# Reading a nanobody's interface with a tautomerase

Our target is a tautomerase from Pseudomonadota: MFKMMDCRVKPGNDNGRSTTSRERRMPEITVSMAEGRTDEQKAGMMRDITQALVKNLGVDADAVVIQINEAPLRHKMKGGKTFVERAAAAKK

Our binder starts as this nanobody: EVQLVESGGGLVQPGGSLTLSCAASGFTTDILMMAWYRQAPGKKRELVAYILQGGSPYYMKSVKGRFTISRDNAKNSVYLQMNSLRAEDTAVYYCAASEDEYLDFYWGQGTLVTVSS

A model of the two together, with the target as the first chain:
Amino acid sequence: MFKMMDCRVKPGNDNGRSTTSRERRMPEITVSMAEGRTDEQKAGMMRDITQALVKNLGVDADAVVIQINEAPLRHKMKGGKTFVERAAAAKK
Amino acid sequence: EVQLVESGGGLVQPGGSLTLSCAASGFTTDILMMAWYRQAPGKKRELVAYILQGGSPYYMKSVKGRFTISRDNAKNSVYLQMNSLRAEDTAVYYCAASEDEYLDFYWGQGTLVTVSS
């Protein structure tokens, strides 16, 4: 599949352009964050981002796709140690 | 000023139970991780369990199945239910909290748990 997160473009009645091209391009937003926040906070964030795009870019809300990529602490590393290992080694 | 205040430590027989509590105050942003650590005499402080804001817990292998961590986000409090206690669980237990995954912890003063027959 060679669709790379295409935003759907809404062509006007421009000669020679197809309206079906518009429906294949949807804005996609990826949010990278650490695991651990609540589902309510994450849903609220995504709703607010959707509305920002509707307001400022004039896109249909149904055209906005948002994905959160959460890194589990065991899959995040700094200085050669996972964040679980860093928690285990924490000193006062 | 951030403060963490532990309570609930004491003397208990092997096989017994205790509940530890810790109340956090003075934080200006949400607490991502609340954790319990313990330090036995002559040993390094070690992680026991942590719990993330959304409720996901993590347990060290030695306590998994015997201890349960929980938190109350409205009260900024964390709890450790300790069941089936063993002499090796004897330690000072410390509450810790971090606002993010970088683990710059604030620490409590500790509460002593002694398990002896």

Let's look at the site. The nanobody's CDR loops meet the target loop from Glu35 to Thr38, along with target Gln41, Leu73 and Lys76. CDR3 and part of the framework also cover a target helix and tail, from Phe83 to Lys92. Numbering is sequential along each chain, with no antibody scheme.

All structures and binding effects here come from a model and its scoring of the interface, not from measurement. We compare each mutant with the reference, the best design so far.

## The CDR3 flank and CDR2

We begin with F105S, at a phenylalanine that rests on target Ala90. Computed binding goes down. Serine makes no lasting contact, probably because it is too short to reach.

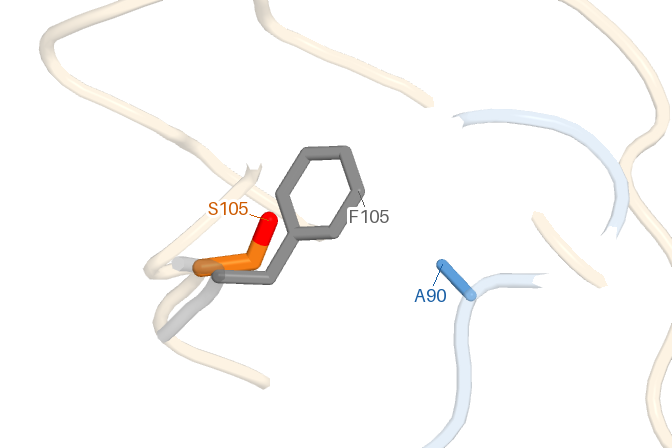
F105S beside target Ala90, with the old side chain gray, the new one orange and the target blue. Dashes in these pictures mark polar contacts in a single prediction; a bond that most other predictions lack is treated as absent in the text.

Now take G54N, where glycine shares a backbone hydrogen bond with target Gly36. The modelled interface improves, and this mutant becomes the reference. Asparagine keeps that bond and adds packing against target Gly36 and Thr38, which plausibly explains the gain.

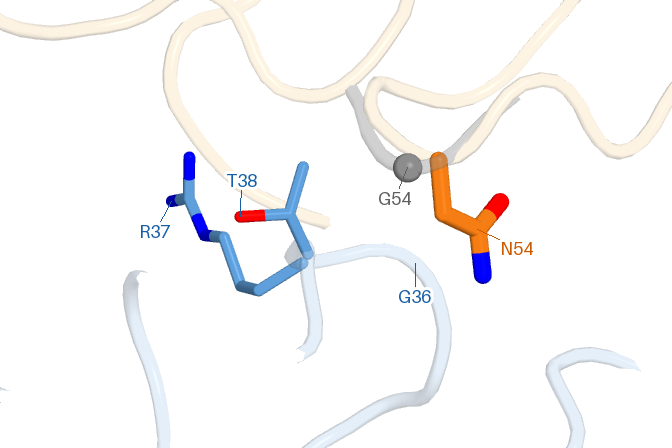
G54N with target Gly36, Arg37 and Thr38.

Nearby, L52H replaces a leucine nestled against target Glu35, Gly36 and Leu73. It comes out far behind in the prediction. The model cannot place the binder with confidence; perhaps a polar ring fits poorly where leucine bridges the loop and a hydrophobic side chain.

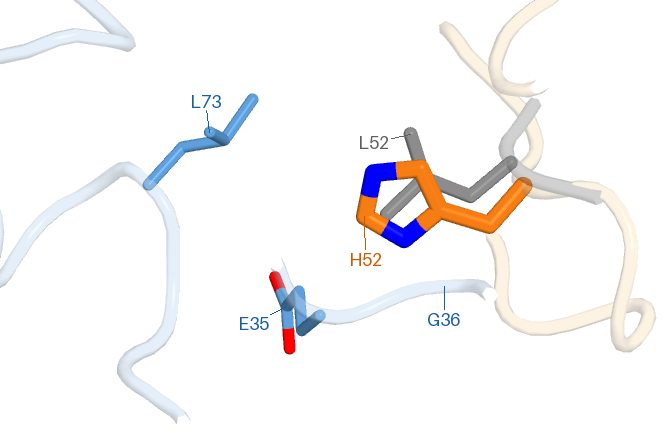
L52H with target Glu35, Gly36 and Leu73.

## CDR1 and its neighbors

D30P removes a hydrogen bond donor from the binder's backbone and the aspartate that bonds to target Gln41. With it, Y50R replaces a ring lying on target Leu73 and Ala87. Computed binding drops sharply, and no reliable pose emerges. Proline might distort CDR1, or arginine might put charge on a nonpolar patch.

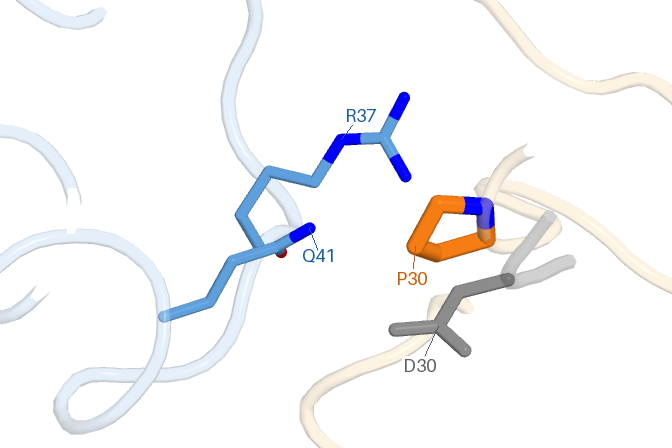
D30P with target Arg37 and Gln41.

What about M33L, whose methionine only grazes target Leu73? This mutant is inferior by the score. Leucine grazes it too, but binder Leu52 loses its contact there, suggesting that Met33 supports its neighbor's packing.

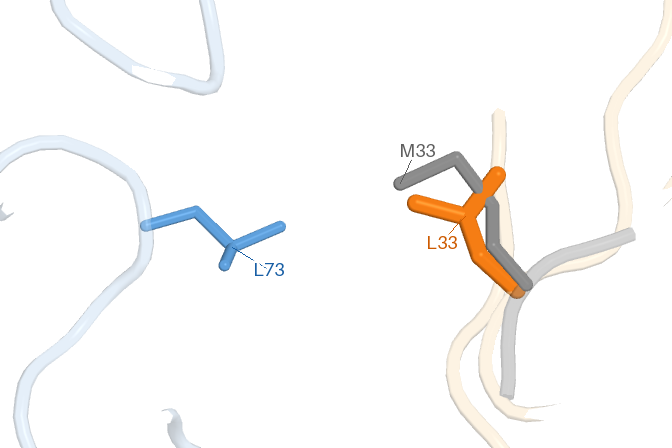
M33L beside target Leu73.

Next we pair L32Y, at a leucine touching target Gly36 and Arg37, with L52A, at the leucine bridging that loop and target Leu73. The modelled interface deteriorates. Tyr32 hydrogen bonds to the backbone of target Glu35, but Ala52 reaches only target Gly36, and some contacts with the target's tail disappear. Lost packing may outweigh the new bond.

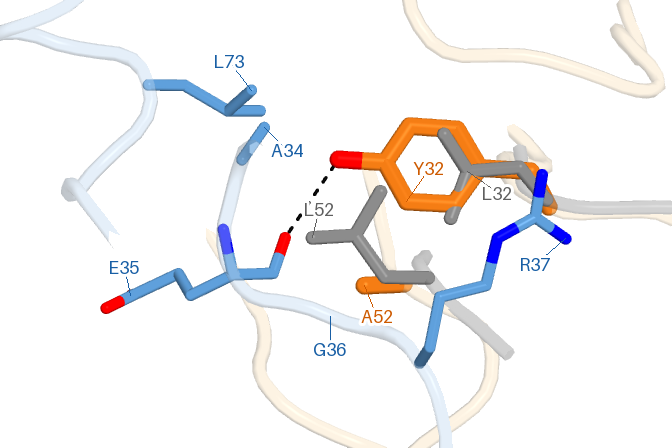
L32Y and L52A with target Glu35, Gly36, Arg37 and Leu73.

D30S changes the partner of target Gln41, while E99Y changes a residue whose backbone bonds to target Arg37. Computed binding goes up, and we carry both forward. Ser30 hydrogen bonds to both target residues, and Tyr99 keeps the backbone bond. Serine's extra bond may help, though we cannot divide the credit. Notice that a nearby arginine does not necessarily call for acidic side chains.

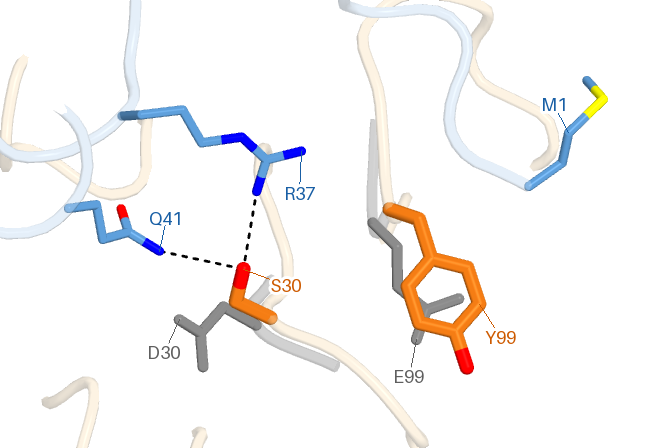
D30S and E99Y with target Met1, Arg37 and Gln41.

## Across CDR3 and CDR2

Y99D revisits that backbone contact with target Arg37. Alongside it, E101Y replaces a glutamate that forms a salt bridge with target Lys76 and touches target Ala34, Leu73 and Phe83. The pair is far inferior by the score, with no dependable placement. Trading a fitted, charged group for a bulky ring is a plausible cause, although Asp99 may contribute.

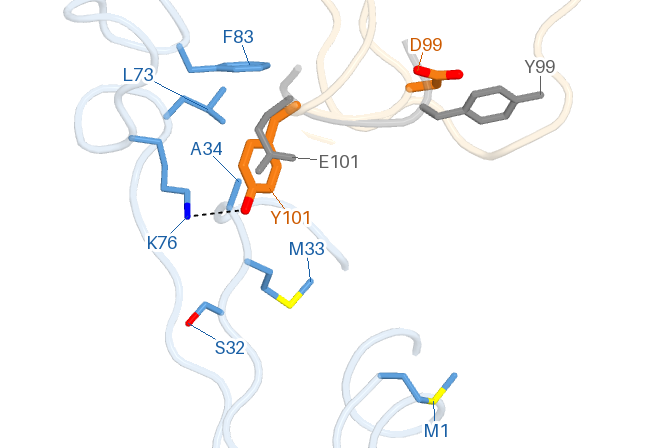
E101Y and Y99D with target residues including Ala34, Leu73, Lys76 and Phe83.

In CDR2, L52R and N54Y enlarge two residues on target Gly36, the leucine also touching target Glu35 and Leu73. The modelled interface deteriorates severely, leaving the pose uncertain. The earlier histidine result makes binder position 52 a suspect, but tyrosine could also crowd the loop.

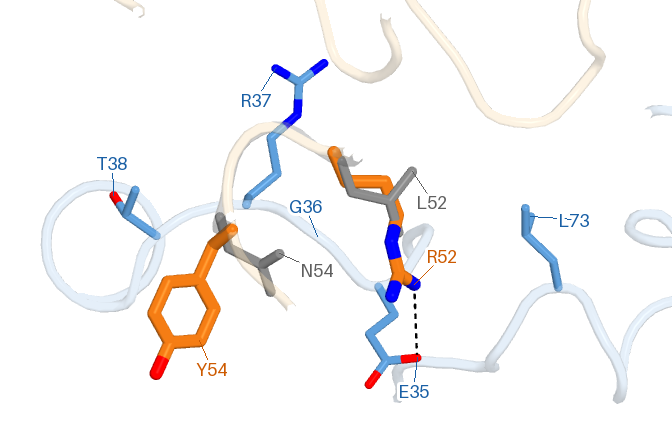
L52R and N54Y with target Glu35 through Thr38 and Leu73.

Consider D100Y with Y102V. The aspartate just brushes target Arg37, whereas the tyrosine lies against target Lys78 and Phe83. This mutant comes out behind in the prediction. Tyr100 remains peripheral, and Val102 touches target Ala87 instead, so losing the ring's broad contact at 102 is the likelier cost.

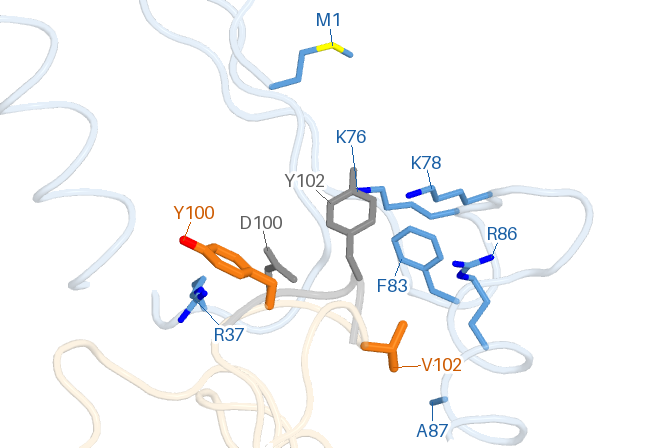
Y102V and D100Y with target residues including Arg37, Lys78, Phe83 and Ala87.

## The rim of the interface

I31W alters a residue that skims target Arg37, and F105L alters the ring on target Ala90. Together they send computed binding down. Trp31 still hardly engages, and Leu105 makes only faint contact. Binder Ser30 gains a backbone bond to target Arg37, apparently too little to compensate.

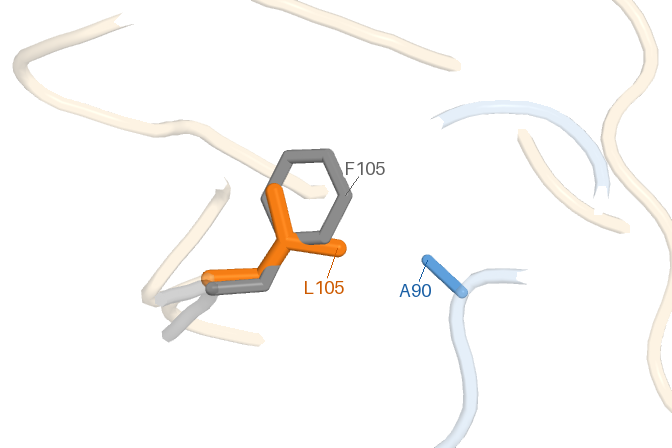
F105L beside target Ala90.

T29I changes a CDR1 threonine with no persistent target contact. By the score it is greatly inferior, and the model finds no convincing pose. The contacts do not explain this; an effect on the loop's shape is only a guess.

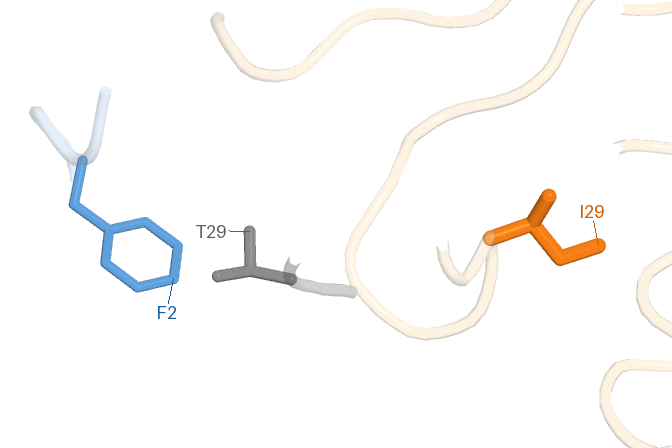
T29I, laid onto the earlier design's pose, near target Phe2.

Now F105L, at that target Ala90 contact, comes with Q53S. The glutamine hydrogen bonds to target Arg37 and Gln41, and through its backbone to target Gly36. The modelled interface deteriorates. Ser53 bonds only to target Gly36, and Leu105 again scarcely reaches its partner. Both replacements may simply be too short.

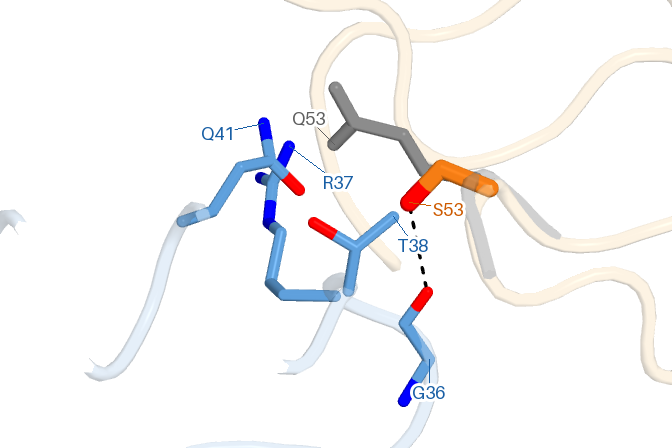
Q53S with target Gly36, Arg37, Thr38 and Gln41.

## Around the target's Gly36 loop

Here L32Y, at the leucine on target Gly36 and Arg37, is paired with Y58L, at the tyrosine on target Val84. The mutant comes out ahead in the prediction and becomes our reference. Tyr32 adds packing on target Glu35 and a hydrogen bond to its backbone, while Leu58 keeps the valine contact. Binder Ser30 lets go of target Arg37, and binder Leu103 of target Arg86. Tyrosine's hydroxyl offers a plausible explanation, now with Leu52 intact, but neither mutation is tested alone.

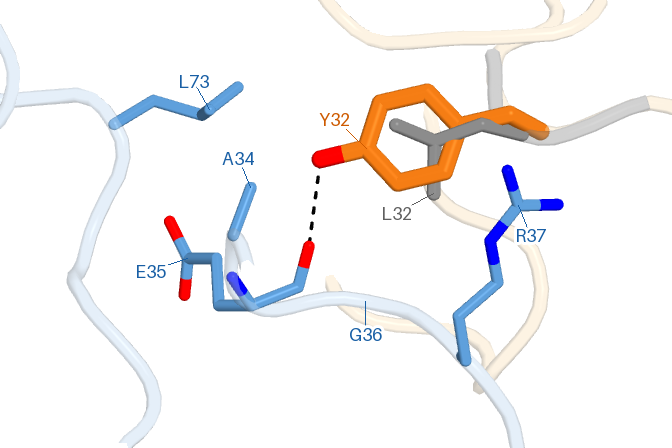
L32Y with target Ala34 through Arg37 and Leu73.

N54A trims the asparagine on target Gly36, and D100E lengthens the aspartate at the fringe of target Arg37. Computed binding goes down. Ala54 retains the backbone bond but packs against target Thr38 instead, and Glu100 stays marginal. Asparagine may fit this loop more closely.

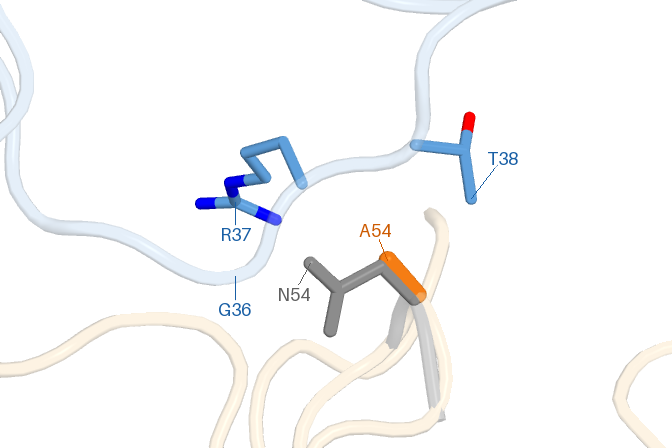
N54A with target Gly36, Arg37 and Thr38.

We return to L52H, against target Glu35, Gly36 and Leu73, this time with L58Y, against target Val84. The modelled interface deteriorates greatly. Yet both positions keep their partners, so contacts alone do not tell us why. Since L52H also fares badly by itself, histidine's shape or polarity is the likely problem.

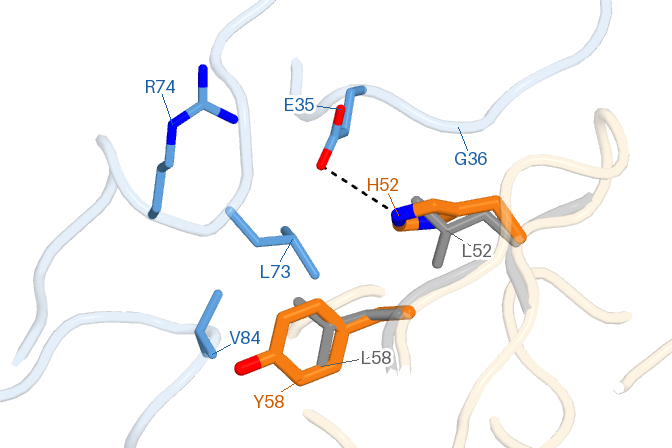
L52H and L58Y with target Glu35, Gly36, Leu73, Arg74 and Val84.

Y32R replaces the ring lying along target Glu35, Gly36 and Arg37. Computed binding goes down steeply. Arg32 bonds to the backbones of target Ala34 and Glu35, but brings its positive charge close to target Arg37, which loses its bond to binder Tyr99. Repulsion probably outweighs the hydrogen bonding.

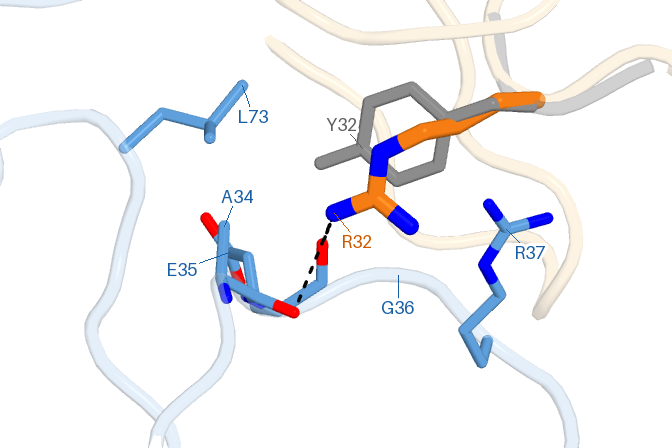
Y32R with target Ala34 through Arg37 and Leu73.

## The patch at target Lys76

E101G removes the side chain that pairs with target Lys76 and lies against target Ala34, Leu73 and Phe83. The prediction puts this mutant behind. Glycine leaves only a glancing contact with target Phe83, and binder Tyr102 loses that partner. The glutamate seems to supply both charge pairing and local packing.

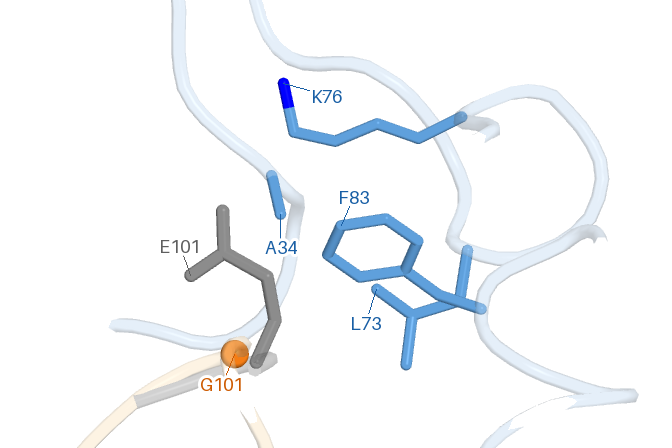
E101G with target Ala34, Leu73, Lys76 and Phe83.

## The whole interface

Our best design carries D30S, L32Y, G54N, Y58L and E99Y. It is far superior to the start by the score, and its interface is confidently predicted.

Here is its sequence: EVQLVESGGGLVQPGGSLTLSCAASGFTTSIYMMAWYRQAPGKKRELVAYILQNGSPLYMKSVKGRFTISRDNAKNSVYLQMNSLRAEDTAVYYCAASYDEYLDFYWGQGTLVTVSS

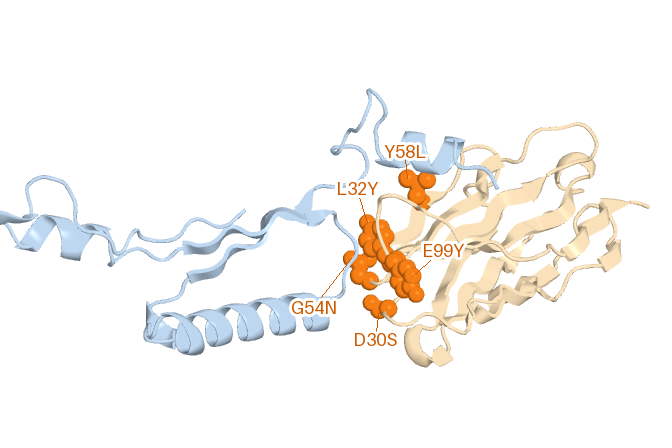
The final complex, with the target pale blue, the binder pale orange and side chains that differ from the start as orange spheres.

So what does this target want? Along its Gly36 loop, the predictions favor a binder with leucine at 52, tyrosine at 32, and glutamine and asparagine at 53 and 54, combining close packing with hydrogen bonds to the target backbone. In CDR3 they favor Glu101 opposite target Lys76, and aromatic rings at 102 and 105 for target Phe83 and Ala90. Binder Ser30, Leu58 and Tyr99 belong to favored pairs, with their separate contributions unresolved. Framework Tyr37, Arg45, Leu47 and Trp107 cover the target's helix and tail, though no mutant tests them.

The predictions disfavor positive charge at binder position 32, replacing Leu52 or Glu101, and shrinking Phe105. They also favor keeping binder Thr29 and Met33, a reminder that a residue can matter while making little or no contact with the target.